Fitting an antibody to a lipocalin-like domain

How does an antibody grip a surface that water already serves well? That was the problem at this site on a lipocalin-like domain-containing protein from Bacteroidaceae, where acids, lysines and histidines lay among scattered hydrophobic side chains. Covering a polar group costs it its water, so a binder has to offer something in return.

The target sequence: MKLFTYTLILLYFYIFSSCKGDSSNSAPFDGVFVTESGIKFELKEDSTTLILFDDTLNYEGVWSIHHTNESEYANIEFAGKPDYYYLKDKKIYRSKREMESDWMGTKIQYLN

The starting antibody Fv: VH: QVQLVQSGAEVKKPGASVKVSCKASGYDFKKAQYHWVRQAPGQGLEWMGYILPTSGTTKYNEKFKGKATMTSDTSASTAYMELSSLRSDDTAVYYCARSKVKHNYFDYWGQGTTVTVSS VL: DIVMTQSPSTLSASVGDRVTITCKASQSIDANLAWYQQKPGKAPKLLISDASKLQSGVPSRFSGSGSGTEFTLTISSLQPDDFATYFCQQHETFPLTFGQGTKLEIK

Backbone model:
């Protein structure tokens, strides 16, 4: 009885997981997140950013959504330099090459 | 339906300025980026810059810094571009164009505004 | 700045032909490329974003492909409405830049 119930629940979850994307109006990168080193990023829905290194050192900028043929990533301005940070799959990279090879990425955690 | 309607054609003398308007309708004005694109007679397209109405943030192509000033009025759902110190080589069609925020390709365009600078 | 170079500059074709227009970027732009159609005296119209994403209301005879530095726009069976000038535009980085255009003319 319990094993059969778990099988139906797992199949049900698998079906919905296969069809479930993000909610229809959510941008994939928007929000407030922190890196493992404690740097805080706010990526706003209006495409502006705030990057906080501590309580007294912050940077404002813009961000945008970009595509490969297979995936999406975000480019984030830093200190007037476009395309400085690359955000993909909950990791932040300092170059496109590092992002493409999944090398030297810093893990992030969204705060909401 | 999304629509961008620009102000009418302008004829100016060298040294004058001109302010072109771009009124948006059919969409929440604050949920888009407003770009300006120049097309000189018989020439291709040249991106001039954009404005984000929510914050007033602007980005300019370096070529047009000091020439173009981009502003917006959210209460009027209108973007503006002012060209200063006009010269004969500023003669062109000026388009406003919309992109969704976070994206930089132009899904809707105004009809264009012809600015003619002649002495 | 990323230079976008189109070829050919002018293309003559007949209704029903399959035509291909090429756009080359001076550095990798991944798939961050758009295609526009412009008819004389009219504003450009977006056909394709993200190299291959066909925009709503654009006929399925239009298609785009490519990534990195080389991209193509294809019209599988040319219609009378398709005679126009076509522009590519990279949306990878600022300043945003356009190709010089390809004029598609009736043969």
């Amino acid at each position: 009885m319990k094993l059969f119930t778990y099988t139906l629940i797992l199949l049900y979850f698998y079906i919905f997981s296969s069809c479930k994307g993000d909610s229809s109006n959510s941008a994939p990168f928007d929000g407030v997140f922190v890196t493992e080193s404690g740097i805080k990023f706010e990526l706003k829905e209006d495409s502006t950013t705030l990057i906080l290194f501590d309580d007294t050192l912050n940077y404002e900028g813009v961000w945008s959504i970009h595509h490969t043929n297979e995936s999406e990533y975000a480019n984030i301005e830093f200190a007037g330099k476009p395309d400085y940070y690359y955000l993909k799959d909950k990791k932040i990279y300092r170059s496109k090459r590092e992002m493409e090879s999944d090398w030297m990425g810093t893990k992030i955690q969204y705060l909401n | 339906q999304v629509q961008l309607v620009q102000s009418g054609a302008e004829v100016k003398k060298p040294g004058a300025s001109v302010k072109v308007s771009c009124k948006a309708s059919g969409y929440d004005f604050k949920k888009a980026q407003y770009h300006w694109v120049r097309q000189a007679p018989g020439q291709g397209l040249e991106w001039m810059g954009y404005i984000l109405p929510t914050s007033g943030t602007t980005k300019y192509n370096e070529k047009f810094k000091g020439k173009a000033t981009m502003t917006s009025d959210t209460s009027a759902s209108t973007a503006y571009m002012e060209l200063s110190s006009l010269r004969s080589d500023d003669t062109a069609v000026y388009y406003c164009a919309r992109s969704k925020v976070k994206h930089n390709y132009f899904d809707y365009w105004g009809q264009g505004t012809t600015v003619t600078v002649s002495s | 700045d990323i230079v976008m170079t189109q070829s050919p500059s002018t293309l003559s074709a007949s209704v029903g032909d399959r035509v291909t227009i090429t756009c080359k970027a001076s550095q990798s732009i991944d798939a961050n490329l758009a295609w526009y159609q412009q008819k004389p005296g009219k504003a450009p119209k977006l056909l394709i974003s993200d190299a291959s994403k066909l925009q709503s209301g654009v006929p399925s005879r239009f298609s785009g492909s490519g990534s990195g530095t080389e991209f193509t726009l294809t019209i599988s069976s040319l219609q009378p409405d398709d005679f126009a000038t076509y522009f590519c535009q990279q949306h990878e980085t600022f300043p945003l830049t356009f190709g010089q255009g390809t004029k598609l003319e009736i043969k």

Every structure and effect here came from computer prediction, not measurement. Antibody residues carry HC or LC, for heavy or light chain, and all others belong to the target; numbering runs sequentially along each chain. Each design was built from, and compared with, the best so far, called the parent.

1. The first design swapped LC asparagine 32 to leucine and LC glutamate 92 to tryptophan. The asparagine had hydrogen-bonded to Tyr73 and the His67 backbone, while the glutamate bonded to His66 and Tyr73 and paired with Lys96. Predicted affinity for the target worsened sharply, and no reliable pose emerged. Hydrophobic replacements probably left this polar cluster unsatisfied.

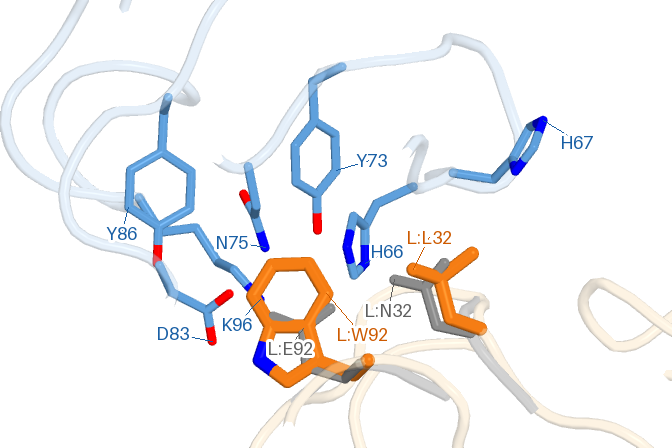
LC asparagine 32 to leucine and glutamate 92 to tryptophan, overlaid on the parent's pose near His66, Tyr73 and Lys96, with old side chains gray, new ones orange and target residues blue. Dashes in these pictures mark polar contacts in a single prediction; the text counts only contacts that most of the models share.

2. Next came HC leucine 52 to tyrosine with LC aspartate 30 to leucine. The leucine had grazed Asp46, Ser47, Thr48 and Val62; the aspartate had bonded to Tyr73 and salt-bridged Lys96. Engineered into the parent, the pair greatly loosened predicted binding. The antibody could not be placed with confidence. Lost charge pairing or added bulk could have been responsible.

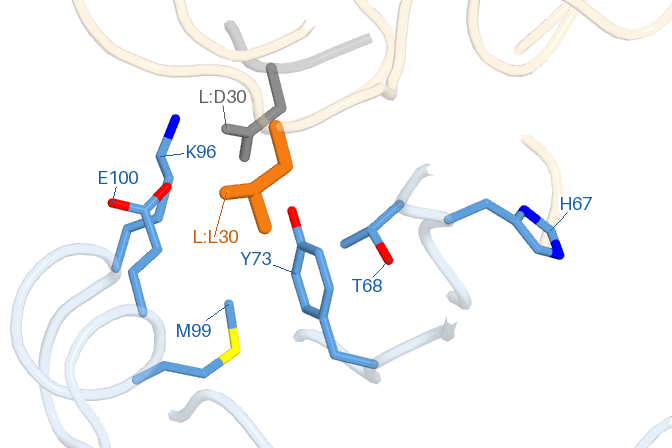
LC aspartate 30 to leucine, near Tyr73, Lys96 and Glu100.

3. What about LC asparagine 32 to serine alone, where the amide had lain against His66 and linked His67 with Tyr73? The computed binding call was much weaker than the parent's, without a dependable pose. Serine is polar too, but was probably too short to span those partners.

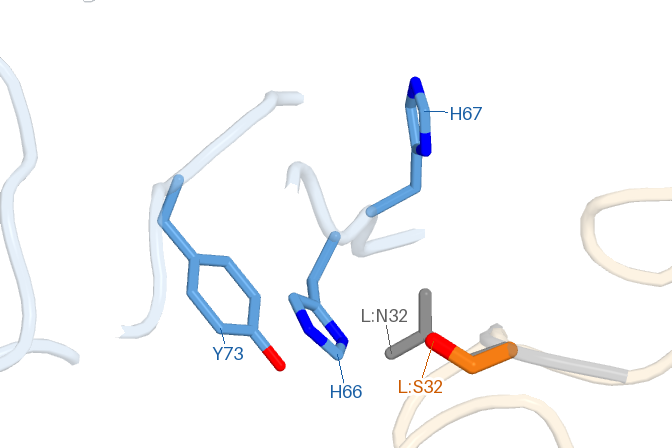
LC asparagine 32 to serine, overlaid on the parent's pose beside His66, His67 and Tyr73.

4. HC threonine 57 to asparagine changed a residue that only brushed Thr48 and Val62. Modelled affinity fell steeply, and the pose became uncertain. Such light contacts did not explain so large a loss.

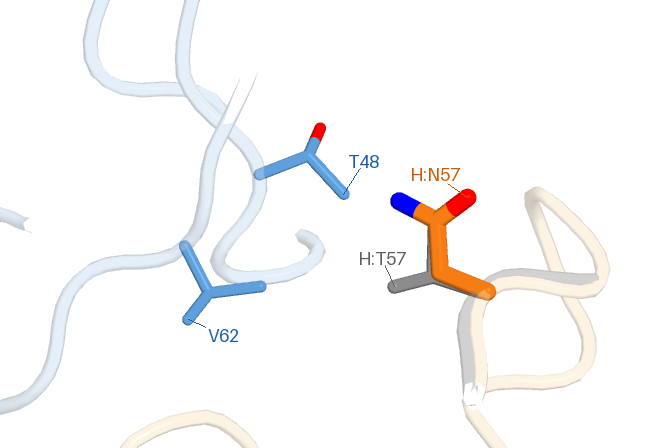
HC threonine 57 to asparagine, overlaid on the parent's pose near Thr48 and Val62.

5. This design combined LC alanine 31 to glycine with LC threonine 93 to aspartate. The alanine had rested on Thr68 and bonded backbone to backbone with His67; the threonine had hydrogen-bonded to Asp83. Built into the parent, the swaps severely loosened predicted binding, leaving no trustworthy pose. Glycine may have slackened the loop, or the new acid may have repelled Asp83.

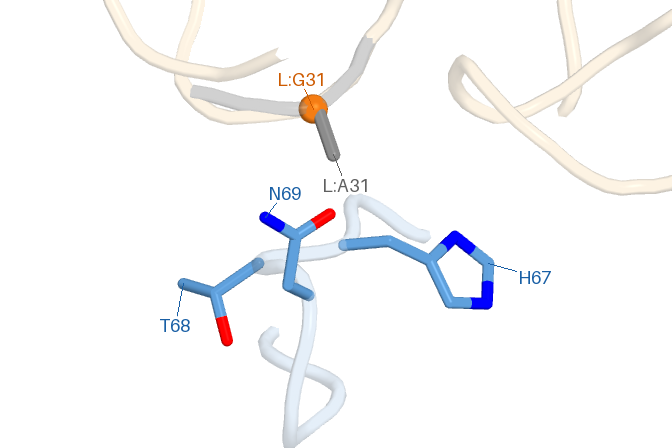
LC alanine 31 to glycine, overlaid on the parent's pose beside His67, Thr68 and Asn69.

6. HC threonine 54 to isoleucine replaced a hydrogen-bonding partner of Asp46. The prediction was far weaker binding than the parent's, with no settled arrangement. A larger, greasy group was plausibly a poor neighbor for that carboxylate.

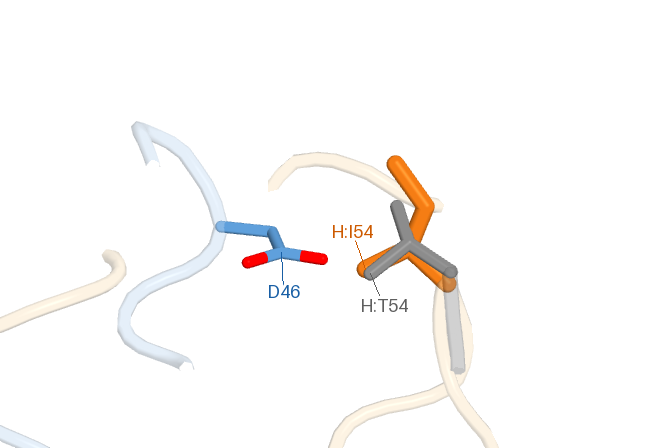
HC threonine 54 to isoleucine, beside Asp46.

7. LC asparagine 32 to proline and LC glutamate 92 to glutamine revisited the residues engaging His66, His67, Tyr73 and Lys96. Expected affinity dropped a long way, and the complex could not be modelled reliably. Proline lacks the side-chain amide and glutamine lacks the charge, so either could have disrupted the network.

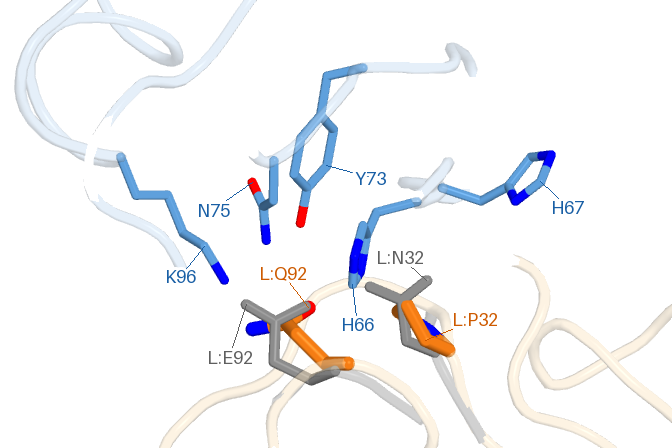
LC asparagine 32 to proline and glutamate 92 to glutamine, overlaid on the parent's pose near His66, Tyr73 and Lys96.

8. Still on the starting sequence, HC histidine 103 to tyrosine came with LC isoleucine 29 to valine. The histidine had leaned on Ile65; the LC isoleucine had no consistent target contact. Introduced into the parent, the pair tightened predicted binding, and both were carried forward. Tyrosine stayed against Ile65, and valine just reached Lys96. The larger ring may have covered Ile65 better, though neither swap was tested alone.

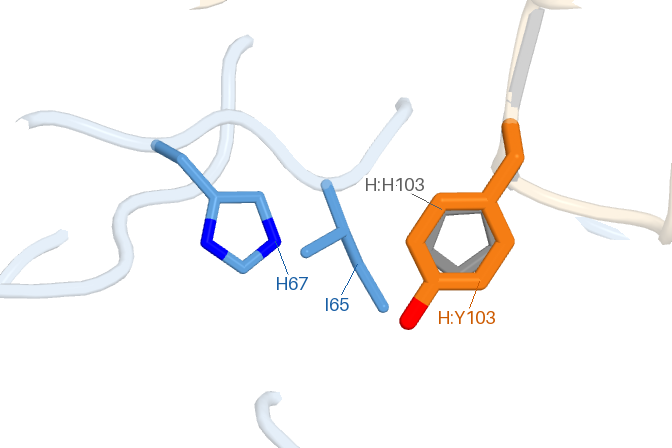
HC histidine 103 to tyrosine, near Ile65 and His67.

9. LC histidine 91 to aspartate altered a residue in glancing contact with His66. The computed binding call improved, making this the new parent. The aspartate's backbone bonded to His66, as the backbone of LC Glu92 had done before. LC Glu92 now lay against Lys96, and LC Thr93 traded Asp83 for Tyr84. The benefit probably came from the loop resettling, since the new carboxylate had no evident target partner.

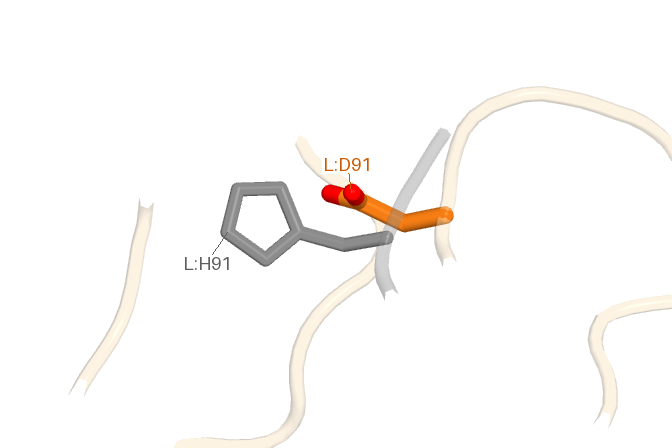
LC histidine 91 to aspartate, with no target residue near enough to draw.

10. HC valine 101 to leucine lengthened a side chain lying against Asp46 and Ser47. Predicted affinity improved, and the swap was kept. Leucine retained only the Asp46 contact, while neighboring HC Lys102 gained a salt bridge to Glu45 and HC Thr54 lost its bond to Asp46. Leucine may have helped by positioning that lysine.

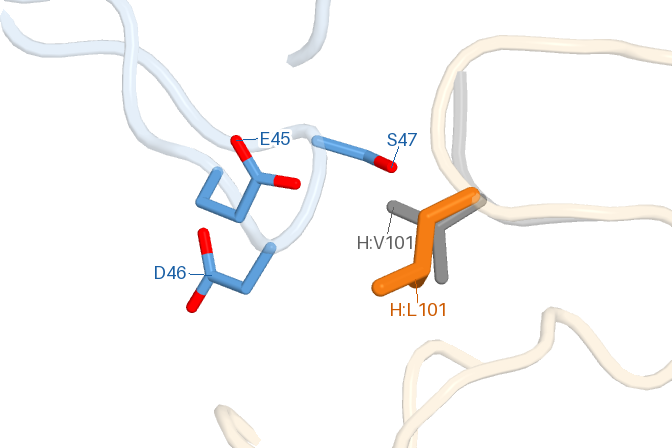
HC valine 101 to leucine, beside Glu45, Asp46 and Ser47.

11. HC threonine 57 to tryptophan put a large ring where threonine had skimmed Thr48 and Val62. Engineered into the parent, it loosened modelled binding. Tryptophan spread over Glu60, Gly61 and Val62, but HC Lys59 and LC Phe94 both lost hold of Val62. Its new contacts apparently came at their expense.

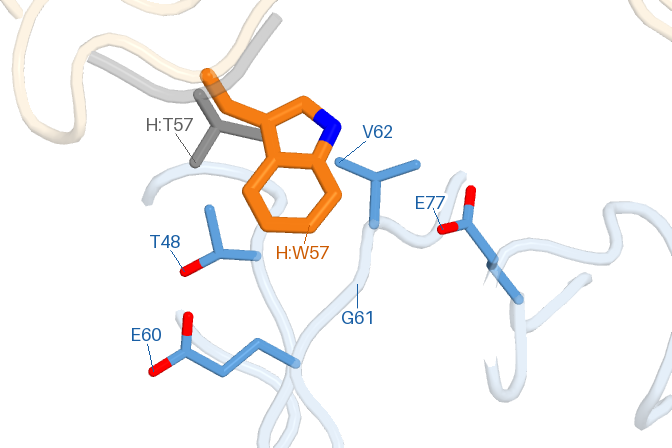
HC threonine 57 to tryptophan, near Glu60, Gly61 and Val62.

12. HC leucine 101 to phenylalanine accompanied HC asparagine 104 to glutamate. The leucine had rested on Asp46, and the asparagine had grazed Ser64. Binding was predicted to weaken relative to the parent. Phenylalanine touched Glu45 and Asp46, and glutamate bonded to Ser64, but the bridge from HC Lys102 to Glu45 disappeared. That loss may have outweighed the gains.

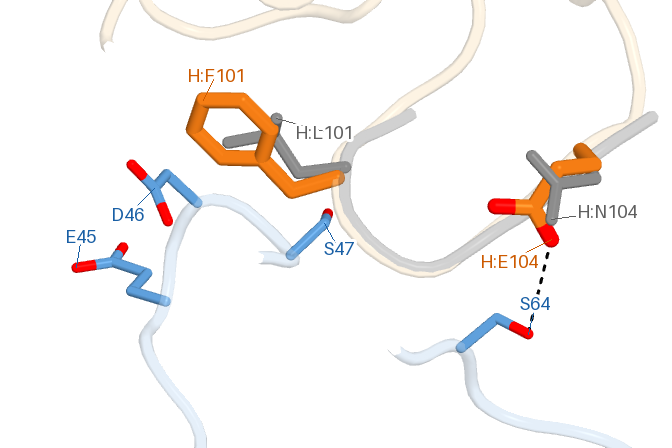
HC leucine 101 to phenylalanine and asparagine 104 to glutamate, near Glu45, Asp46 and Ser64.

13. HC tyrosine 103 to histidine and LC aspartate 91 to tyrosine changed residues contacting Ile65 and His66, respectively. Expected affinity was roughly maintained, and the parent stayed. Histidine still met Ile65, and the new tyrosine kept the backbone bond to His66. That bond evidently did not require aspartate, although opposing effects of the swaps could have cancelled.

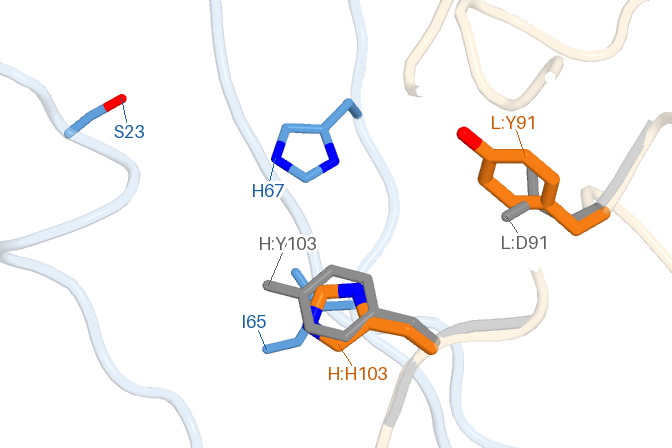
HC tyrosine 103 to histidine and LC aspartate 91 to tyrosine, with Ser23, Ile65 and His67.

14. LC serine 28 to threonine added a methyl group to a residue whose backbone bonded to Lys96. Placed in the parent, it about preserved predicted binding and was not adopted. Threonine only brushed Lys96, suggesting that this bond contributed little.

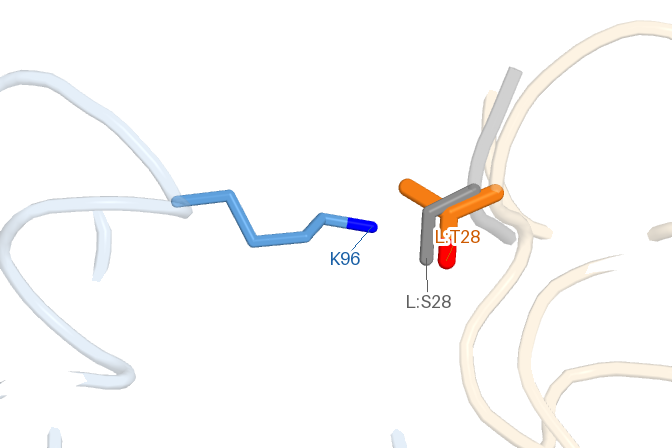
LC serine 28 to threonine, beside Lys96.

15. Now take HC leucine 101 to threonine with LC phenylalanine 94 to alanine. The leucine had touched Asp46; the phenylalanine had covered Val62 and bonded through its backbone to Tyr84. The computed call was weaker binding than the parent's. Threonine kept Asp46 and bonded to the Glu45 backbone, while alanine made no lasting contact. Losing the ring was a plausible cause, though it was not isolated.

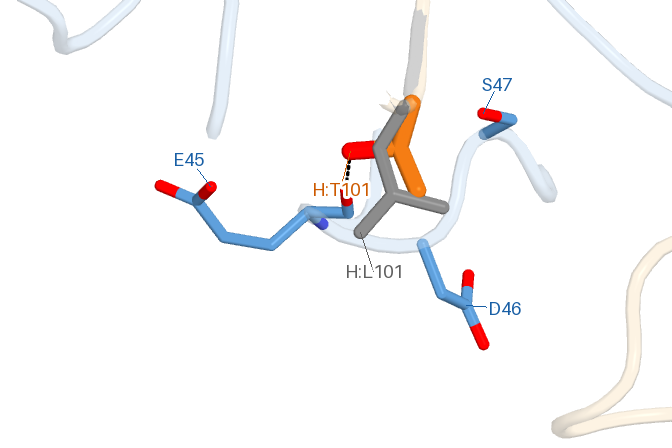
HC leucine 101 to threonine, near Glu45, Asp46 and Ser47.

16. HC leucine 101 to arginine, beside Asp46, came with LC asparagine 32 to threonine, amid His66, His67 and Tyr73. Modelled affinity worsened. Arginine salt-bridged Glu45, and threonine held His66 and His67 but missed Tyr73; LC Asp50 also lost its bond to His67. The added bridge seemingly could not pay for a thinner light-chain network.

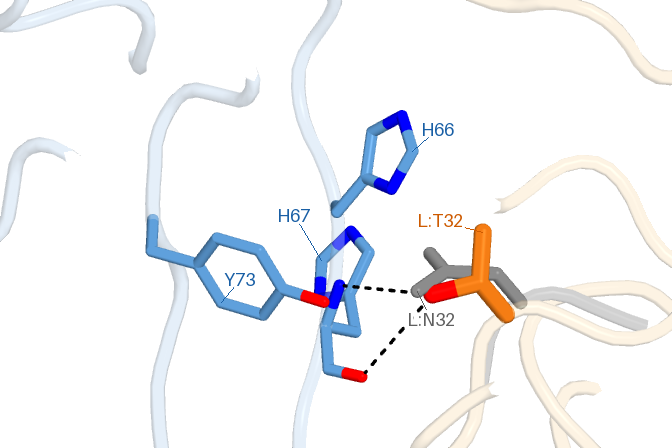
LC asparagine 32 to threonine, beside His66, His67 and Tyr73.

17. HC lysine 59 to methionine exchanged a residue that lay across Val62 and paired with Glu77. Built into the parent, the swap loosened predicted binding. Methionine contacted Pro82 instead, and LC Phe94 also left Val62. Similar length was apparently no substitute for the charge.

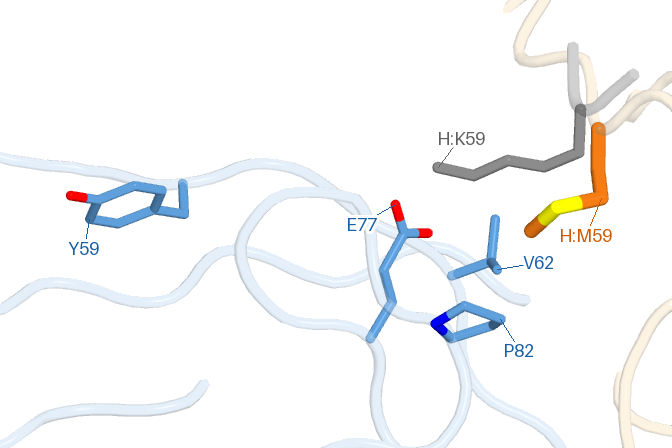
HC lysine 59 to methionine, near Val62, Glu77 and Pro82.

18. HC lysine 59 to asparagine changed that same partner of Val62 and Glu77 to an amide. The predicted binding call weakened relative to the parent. Asparagine found no stable partner, and LC Phe94 again lost Val62. Together, the two replacements suggested a need for a positive charge that could reach Glu77.

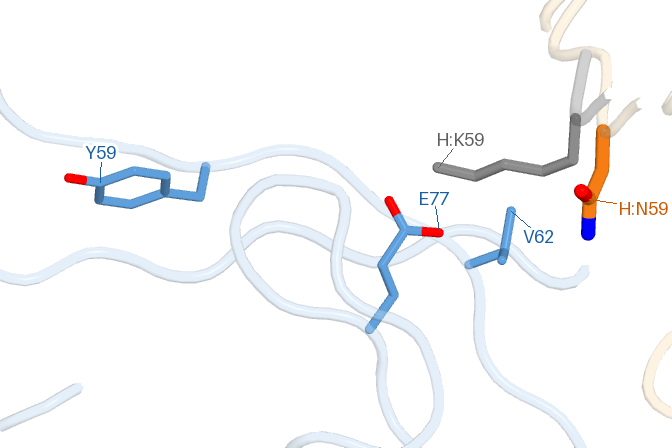
HC lysine 59 to asparagine, near Val62 and Glu77.

The best of the series was design 10, with a confidently modelled interface and far better predicted binding than the start. It carried HC valine 101 to leucine, HC histidine 103 to tyrosine, LC isoleucine 29 to valine and LC histidine 91 to aspartate.

Its sequence: VH: QVQLVQSGAEVKKPGASVKVSCKASGYDFKKAQYHWVRQAPGQGLEWMGYILPTSGTTKYNEKFKGKATMTSDTSASTAYMELSSLRSDDTAVYYCARSKLKYNYFDYWGQGTTVTVSS VL: DIVMTQSPSTLSASVGDRVTITCKASQSVDANLAWYQQKPGKAPKLLISDASKLQSGVPSRFSGSGSGTEFTLTISSLQPDDFATYFCQQDETFPLTFGQGTKLEIK

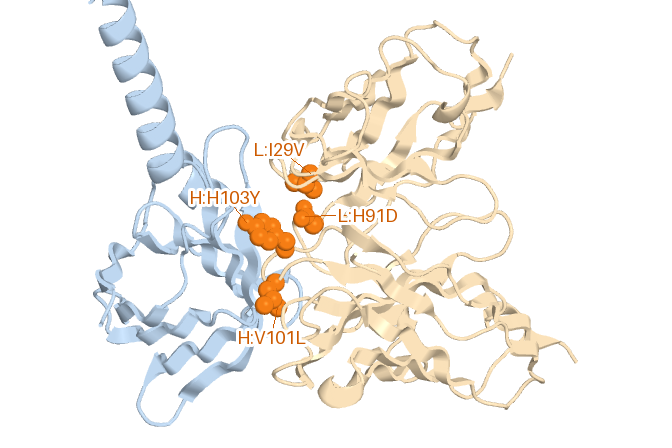
The whole final complex, with the target pale blue, the antibody pale orange and side chains that differ from the start as orange spheres.

So what did this target want? On the light chain, the predictions favored closely matched polar groups: LC Asn32 spanning His67 and Tyr73, and acids at LC 30 and 92 meeting Tyr73 and Lys96. On the heavy chain, they favored long, positive side chains, with HC Lys59 reaching Glu77 and HC Lys102, never itself varied, reaching the target's Asp30 and Glu45.

Around those anchors, the preferred model had leucine at HC 101, an aromatic ring at HC 103 against Ile65, LC Phe94 over Val62, and backbone bonds from LC Ala31 and LC Asp91 to His67 and His66. Threonine was favored at HC 54 and 57. The predictions argued against shortening the polar anchors, making them greasy or crowding Val62, and against buying a new contact at the price of an established network.